Side-chain edits in an antibody Fv directed against flagellar assembly factor FliW

The binder covers a surface of bacterial FliW where strands and loops form a hydrophobic patch, bordered by acidic and basic side chains. All structures and binding outcomes described here are computed, and none has been measured.

Target sequence: MKIDIEHFGLKDVPVDPETVFTFADGVAGFVDCKRFKVFHEEGKPTVFWLQSLDDPSVMFPIVAPETLDLEYQIELADTDCALLGLERAEDAVVVVIVYRDEAEGGKIAANTRSPIILNPINRRAMQKVLQEVHPTLLYRAR

Starting design: VH: DVQLQESGPSLVKPSQTLSLTCSVTGDSVTSNDWSWIRKFPGNRLEYMGFVFLIGRALYNPSLKSRISITRDTSKNQYYLDLNSVTTEDTATYYCANGPFEYWGQGTLVTVSA VL: DIVLTQSPATLSVTPGNSVSLSCRASQSVDDFLHWYQQKSHESPRLLIKYASTLLSGIPSRFSGSGSGTDFTLSINSVETEDFGMYFCQQNGRGPFTFGGGTKLEIK

The two are predicted to dock like this:
């Protein structure tokens, strides 16, 4: 299949359908965007992009929590595991959406209350809104 | 086009670690998922695991945490480590991309005392 | 784990005749069922993905059908290069699993 990626001005980018993640309930604020591709820019191996296949203008920067020295536990309910088709908790991959926090001098900040949970085995995903999150370390800009 | 090539020892003693390398050309190890699959005597195929493009490895539970799949982006290679092998781990080992369209030629590893 | 049961285990056929190979899953895998051919001393070759999608470069005499739990690989007018092992594989549920294979051999 082929997609457009408006943020980078790319058209007809080939995408293997087996690599596309399905978000049954979409992402917060974008509930109609249910299919996403994860990729990175050449030469930028630590920041990834979550690109919608339903709306070419919708894209989120994501990182692994370890990249920000974040260490927290996420408890998945049975309904979350059913939505993700998770058979084992260790099969889940957690990423967080990042943004530049202008109020903190342009530091990179993370949405730690609403992580993205990926199951790369069956390509199901969700955004989970956490009731309480206490990250042990905040990311600091370099 | 994409090519994969396995390398490593053909003979490993029981209780040792089996270590294999897959060299990838025509694609980047950071742009795809990369898998290890093995074929036992008697034509039984077993999916062992893969490294997801973000870098996290996911494994077949049957290997009971004795498996490790890692990658080296500078060499464009990924690796299999299988700990505490027994003769039941004797198989032909293949590397493959995520949708299993491109396979290495396979390497026979014999585990023998 | 999803068990894929292939039948028959061995299928003897005269070239020019048509055959069907069965793969049955222990639970539904939707369309996430793929077919491979493996000849002696070669690596597996993907023939069909998502139950019915023929890969580029694979002869049109190969076709796949089914969904859910029951899947079929058909070969119309078998040719001598078609003899070998055929495997189904699912990636609808973790872990990914393969069928036990069907050996297609000359009668």
């Amino acid at each position: 299949m082929k997609i457009d990626i408006e943020h980078f001005g790319l058209k007809d980018v080939p995408v293997d359908p087996e690599t596309v993640f399905t978000f049954a309930d979409g992402v917060a604020g974008f509930v109609d965007c249910k299919r996403f591709k994860v990729f990175h820019e050449e030469g930028k191996p630590t920041v990834f992009w979550l690109q919608s296949l339903d709306d070419p203008s919708v894209m989120f920067p994501i990182v692994a929590p370890e990249t920000l020295d974040l260490e927290y536990q996420i408890e998945l309910a049975d309904t979350d595991c059913a939505l993700l088709g998770l058979e084992r908790a260790e099969d889940a991959v957690v990423v967080v959406i990042v943004y530049r926090d202008e109020a903190e001098g342009g530091k990179i900040a993370a949405n730690t209350r609403s992580p993205i949970i990926l199951n790369p085995i069956n390509r199901r995903a969700m955004q989970k809104v956490l009731q309480e999150v206490h990250p042990t370390l905040l990311y600091r800009a370099r | 086009d994409v090519q994969l090539q396995e390398s490593g020892p053909s003979l490993v003693k029981p209780s040792q670690t089996l270590s294999l390398t897959c060299s990838v050309t025509g694609d980047s190890v950071t742009s795809n998922d990369w898998s290890w699959i093995r074929k036992f005597p008697g034509n039984r195929l077993e999916y062992m695991g893969f490294v997801f493009l973000i870098g996290r490895a996911l494994y077949n539970p049957s290997l009971k945490s004795r498996i490790s799949i890692t990658r080296d982006t500078s060499k464009n290679q990924y690796y299999l480590d299988l700990n505490s092998v027994t003769t039941e781990d004797t198989a032909t080992y293949y590397c493959a991309n995520g949708p299993f369209e491109y396979w290495g030629q396979g390497t026979l590893v014999t585990v023998s005392a | 784990d999803i068990v894929l049961t292939q039948s028959p285990a061995t299928l003897s056929v005269t070239p020019g005749n048509s055959v069907s190979l069965s793969c049955r899953a222990s639970q539904s895998v939707d369309d996430f069922l793929h077919w491979y051919q493996q000849k002696s001393h070669e690596s597996p070759r993907l023939l069909i993905k998502y139950a019915s999608t023929l890969l580029s470069g694979i002869p049109s005499r190969f076709s796949g059908s089914g969904s859910g739990t029951d899947f079929t690989l058909s070969i119309n007018s078998v040719e001598t290069e078609d003899f070998g092992m055929y495997f189904c594989q699912q990636n609808g549920r973790g872990p990914f699993t393969f069928g036990g294979g069907t050996k297609l051999e000359i009668k």

Binder residues are prefixed HC (heavy chain) or LC (light chain), and residues without a prefix belong to the target. Numbering runs sequentially along each chain and follows no antibody scheme. Each variant is made from the best design so far, initially the starting design, and compared with it.

1. HC F52E replaces a CDR-H2 phenylalanine that rests against F21, V93, L118 and P120. Following this edit, predicted binding to the target is greatly reduced. The variant has no reliable modelled position on the target, so its contacts are unknown. A carboxylate among these nonpolar residues would probably shed water without finding a compensating partner.

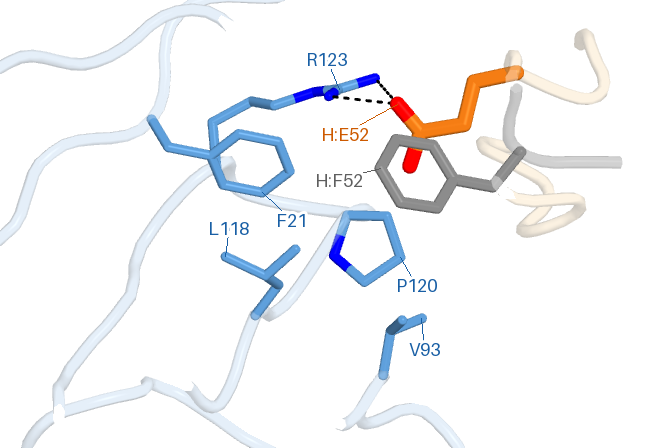
HC F52E with F21, V93, L118, P120 and R123, showing the old side chain in gray, the new one in orange and target residues in blue, as in all close-ups. The close-ups each come from a single predicted structure, whose polar contacts are dashed; the text follows the consensus of the predictions, so the two can differ.

2. LC G94K adds a long, positive side chain to a CDR-L3 glycine that only grazes E87 and I121. Judged against the best design so far, it confers sharply diminished predicted binding. No dependable complex emerges. Despite the nearby acid, the site may lack room for a side chain, or the loop may need the backbone freedom of glycine.

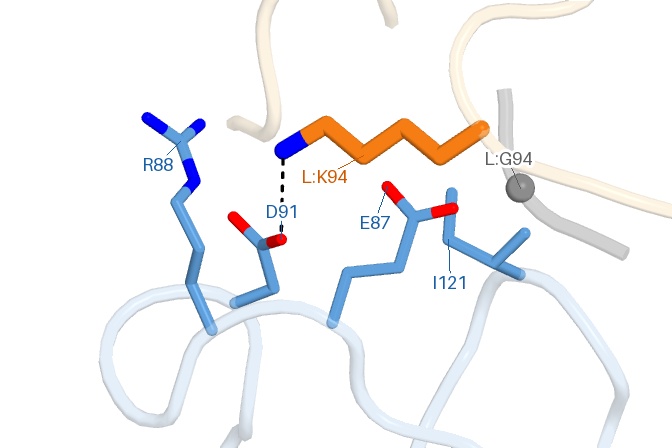
LC G94K with target E87, R88, D91 and I121.

3. HC F50E removes a CDR-H2 ring that lies against P120 and I121. The computed result is severely impaired binding, and the placement of the binder becomes uncertain. This stretch of target loop is nonpolar and is probably poorly served by a charged group.

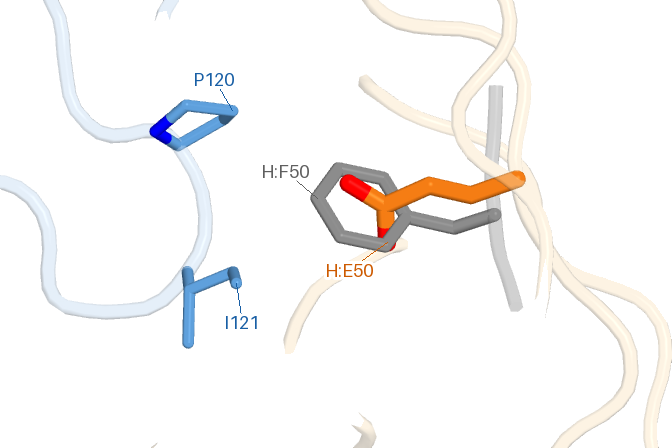
HC F50E with target P120 and I121.

4. HC L58R and LC N91S are made together. The CDR-H2 leucine contacts D91, P120 and I121, while the CDR-L3 asparagine brushes I121 and N122. These edits make the predicted interaction much weaker, with no trustworthy binding geometry. Arginine could in principle pair with D91 but may cover P120 and I121 less well. The effects of the two edits cannot be separated.

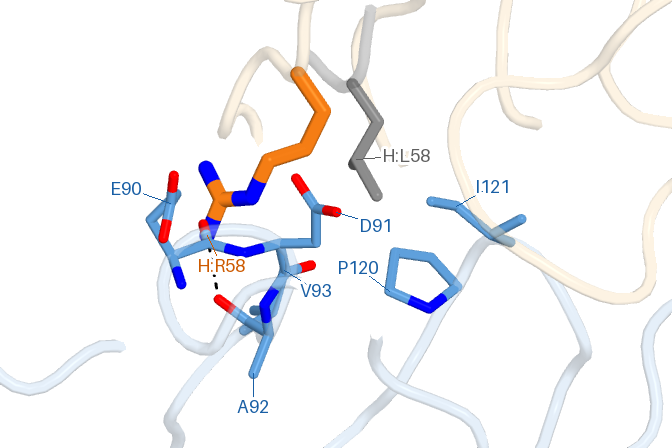
HC L58R with target D91, P120, I121 and neighbouring residues.

5. HC R56G is combined with LC G94V. The CDR-H2 arginine hydrogen-bonds to the backbone of E90 and A92 and leans on V93, whereas the glycine lies at the edge of E87 and I121. Following these edits, modelled binding falls steeply, and the complex is ill-defined. Loss of the arginine side chain, crowding by the valine, or both could be responsible.

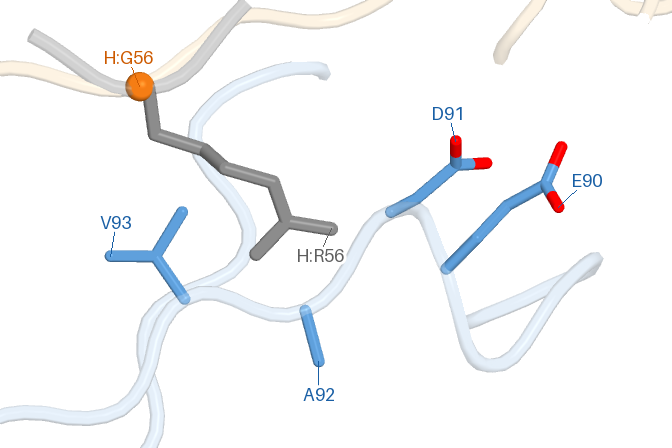
HC R56G with target E90, D91, A92 and V93, the variant being laid onto the earlier design's pose.

6. HC R56L and LC N91Y alter the arginine that reaches E90, A92 and V93 and the asparagine beside I121 and N122. Judged against the best design so far, the pair confers greatly diminished predicted binding. New contacts cannot be assigned. Leucine has no side-chain donor for the target backbone and tyrosine may be too bulky, but neither effect is isolated.

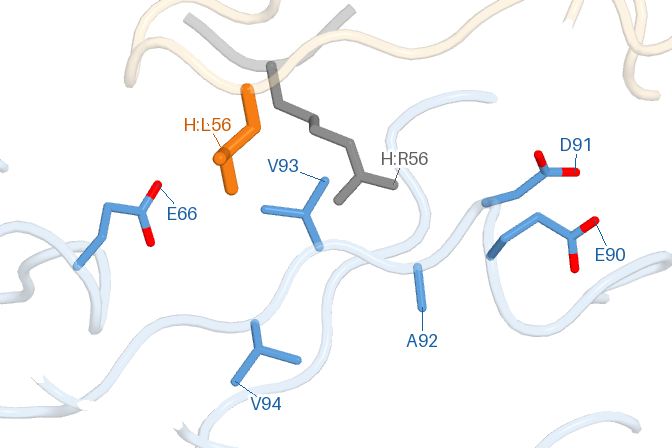
HC R56L with target E66, E90, A92, V93 and neighbouring residues.

7. HC I54V shortens by one carbon a CDR-H2 side chain that touches F48. The model indicates impaired binding and leaves the arrangement of the complex unsettled. Valine may be too short to reach the aromatic ring effectively.

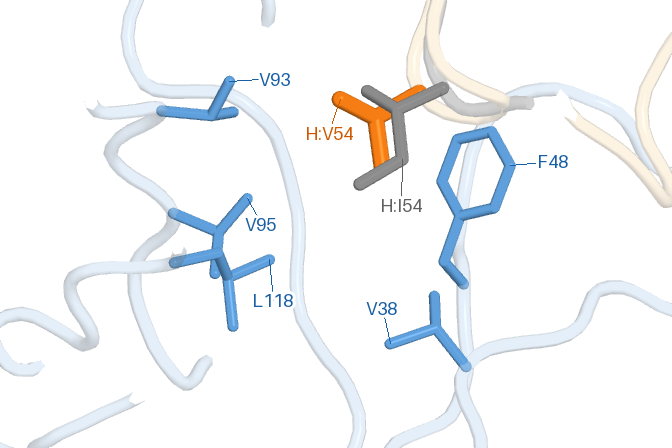
HC I54V with target V38, F48, V93, V95 and L118.

8. HC R56P and HC L58I change the arginine beside E90, A92 and V93 and the leucine over D91, P120 and I121. Together they make the predicted interaction far weaker, and no credible complex is obtained. Proline cannot donate hydrogen bonds and may distort CDR-H2, although a contribution from the isoleucine is not excluded.

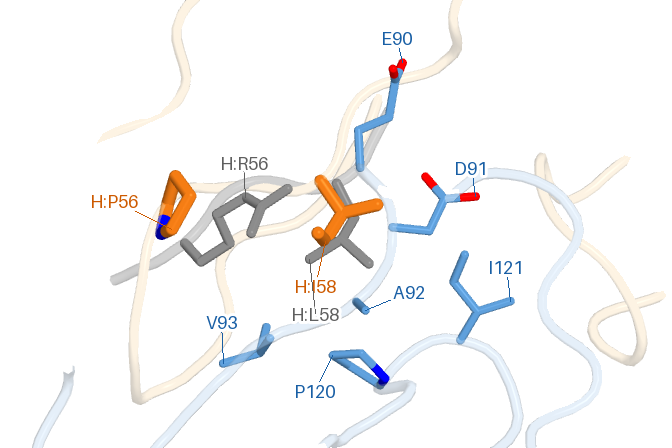
HC R56P and HC L58I with target E90, D91, A92, V93, P120 and I121.

9. LC G94R places arginine at the glycine that skirts E87 and I121. Following this edit, expected binding is greatly reduced, again without a dependable structure. The agreement with variants 2 and 5 suggests that space or loop shape matters more here than charge complementarity.

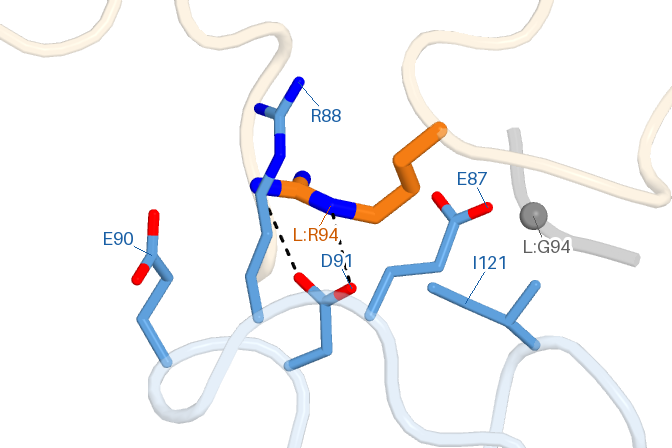
LC G94R with target E87, R88, E90, D91 and I121.

10. HC F50Y adds a hydroxyl to the ring that meets P120 and I121. Judged against the best design so far, it confers diminished predicted binding, and its contacts are unresolved. The loss is smaller than with glutamate, which suggests that the ring is useful but that a polar tip is poorly accommodated.

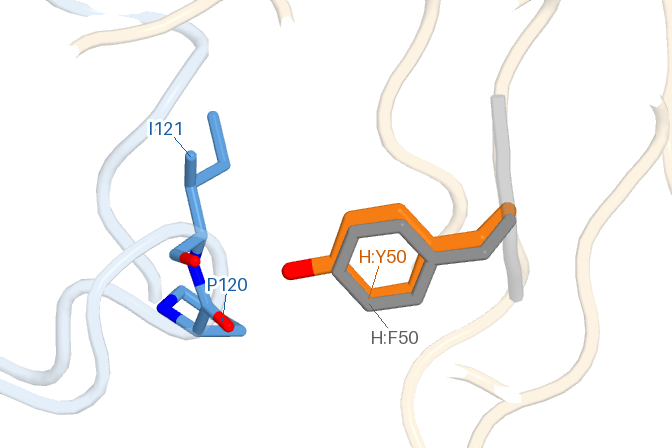
HC F50Y with target P120 and I121.

11. LC F32Y adds a hydroxyl to a CDR-L1 ring that has no persistent target contact. The computed result is greatly improved binding. The tyrosine lies against N122 and R124 and hydrogen-bonds to R124. Elsewhere, LC D30 gains a salt bridge with R124 and LC N91 a hydrogen bond to the I121 backbone, while HC E101 comes close to the like-charged D16. The hydroxyl probably suits this polar rim and helps to seat the light chain. The edit is carried forward.

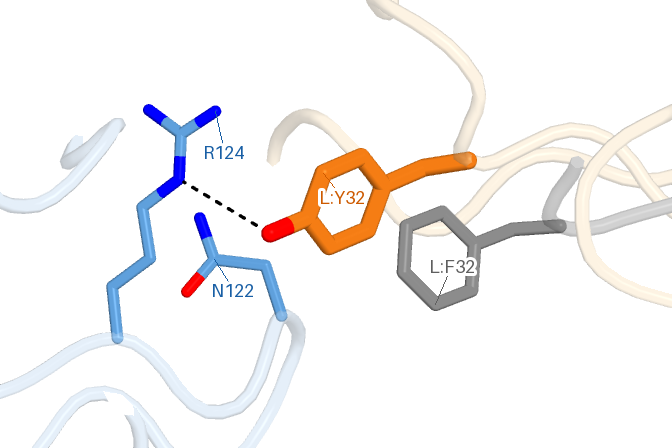
LC F32Y with target N122 and R124.

12. LC D30E lengthens the acid paired with R124, and LC P95S replaces a CDR-L3 proline in marginal contact with R88. Relative to the best design so far, these edits make the predicted interaction stronger. The salt bridge persists, and the serine lightly touches R88, D91 and I121. LC G94 gains a backbone-to-backbone hydrogen bond with G85, LC G92 loses its backbone bond to N122, and LC D1 approaches the like-charged E87. CDR-L3 may have settled differently, though this comparison alone credits neither edit. Both are carried forward.

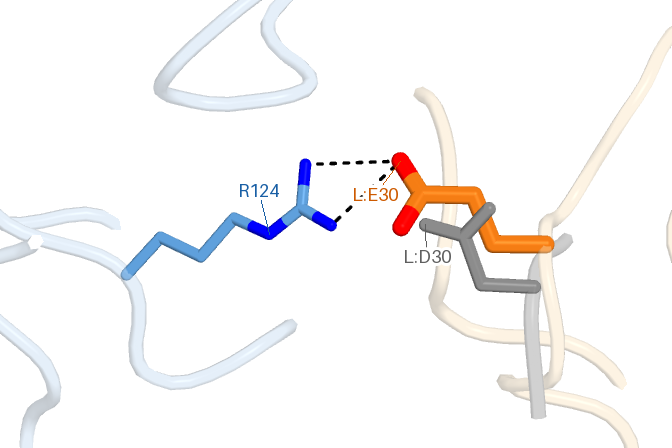
LC D30E with target R124.

13. HC I54L, HC R56K and HC L58I are conservative edits in CDR-H2. In the best design so far, HC I54 touches F48, HC R56 contacts only V93, and HC L58 covers D91, P120 and I121. Following the edits, predicted binding is essentially unaltered. The leucine retains F48, the lysine keeps V93 and bonds to the backbone of E90 and A92, and the isoleucine loses I121. Gains and losses may cancel, and the edits are not kept.

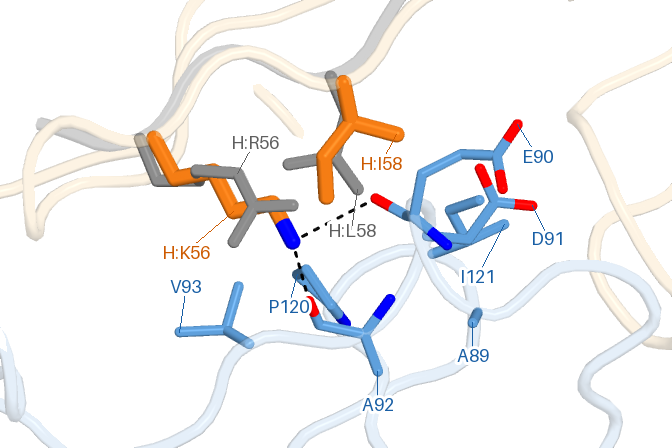
HC L58I and HC R56K with target E90, D91, A92, V93, P120 and I121.

14. LC E30D returns the acid paired with R124 to its original length. Judged against the best design so far, it confers no appreciable change in predicted binding, and LC E30 stays. Aspartate forms the same salt bridge, so either acid appears adequate. This points to LC P95S as the likelier source of the gain in variant 12.

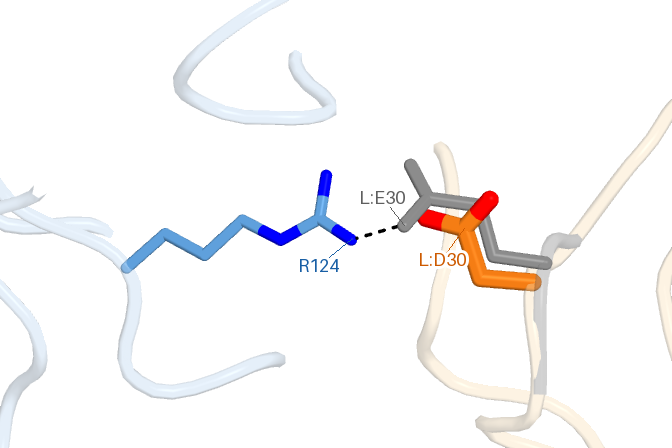
LC E30D with target R124.

15. HC D33E, HC R56H and LC R93S are made together. The CDR-H1 aspartate forms a salt bridge with R123, the heavy-chain arginine rests on V93, and the CDR-L3 arginine lies against E87 in a salt bridge. The model indicates impaired binding. The glutamate still pairs with R123, and the histidine keeps V93 and hydrogen-bonds to E66, but the serine only brushes G85 and E87. The lost charge pair is a plausible cause, although the other edits may contribute.

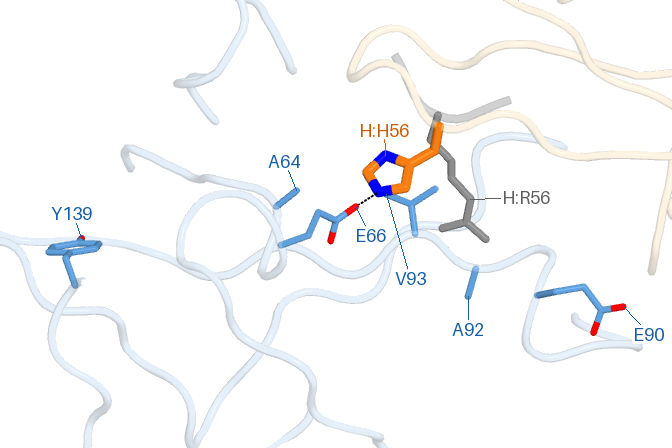
HC R56H with target E66, E90, A92, V93 and neighbouring residues.

16. HC L53I, HC R56K and HC A57T all fall in CDR-H2, where the leucine contacts V38, the arginine contacts V93 and the alanine has no lasting target contact. These edits make the predicted interaction stronger. The isoleucine retains V38, the lysine keeps V93 and hydrogen-bonds to the A92 backbone, and the threonine remains out of steady contact. HC I54 now also reaches V93. The loop may fit the patch more closely, but no single edit can be credited, and the lysine was also present in the neutral variant 13. All three are carried forward.

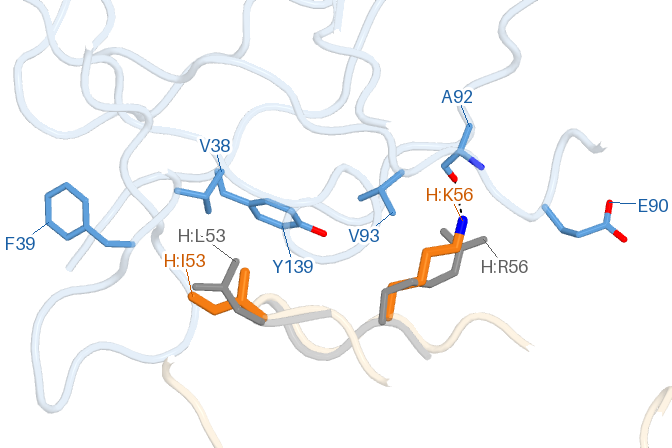
HC R56K and HC L53I with target V38, F39, E90, A92, V93 and Y139.

17. HC D33N converts the acid paired with R123 into a neutral amide of similar size. Following this edit, predicted binding is reduced. The asparagine makes no sustained contact, and HC T30 loses its backbone hydrogen bond to H40. LC Y50 gains a hydrogen bond to R123, which apparently does not make up for the salt bridge. The charge itself therefore seems to matter, and the aspartate is retained.

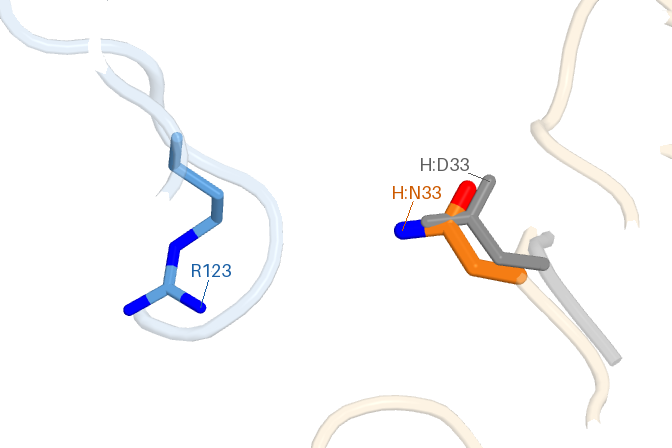
HC D33N with target R123.

The best design overall is variant 16, which carries HC L53I, HC R56K, HC A57T, LC D30E, LC F32Y and LC P95S. It is predicted to bind far better than the starting design, and its modelled interface is well defined.

Final design: VH: DVQLQESGPSLVKPSQTLSLTCSVTGDSVTSNDWSWIRKFPGNRLEYMGFVFIIGKTLYNPSLKSRISITRDTSKNQYYLDLNSVTTEDTATYYCANGPFEYWGQGTLVTVSA VL: DIVLTQSPATLSVTPGNSVSLSCRASQSVEDYLHWYQQKSHESPRLLIKYASTLLSGIPSRFSGSGSGTDFTLSINSVETEDFGMYFCQQNGRGSFTFGGGTKLEIK

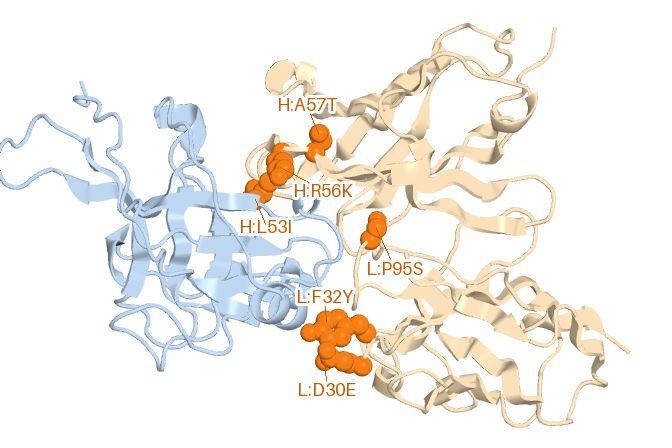
The final complex, with the target in pale blue, the binder in pale orange and side chains that differ from the start as orange spheres.

For the hydrophobic patch of FliW, the predictions favor nonpolar side chains in CDR-H2. These are phenylalanine at HC 52 against F21, V93, L118 and P120, phenylalanine at HC 50 against P120, and leucine or isoleucine at HC 53, HC 54 and HC 58 against V38, F48 and the P120 loop, respectively. At HC 56, lysine or arginine can lie along V93 and reach the target backbone, although this position was never edited alone.

At the rim, the predictions favor complementary polar groups: an acid at HC 33 for R123, tyrosine at LC 32 and either acid at LC 30 for R124, and probably arginine at LC 93 for E87. In CDR-L3 they favor glycine at LC 94 and, by inference, serine at LC 95. They disfavor acids at HC 50 or HC 52, a hydroxyl on the HC 50 ring, a shorter side chain at HC 54, long basic residues at LC 94 and removal of the charge facing R123.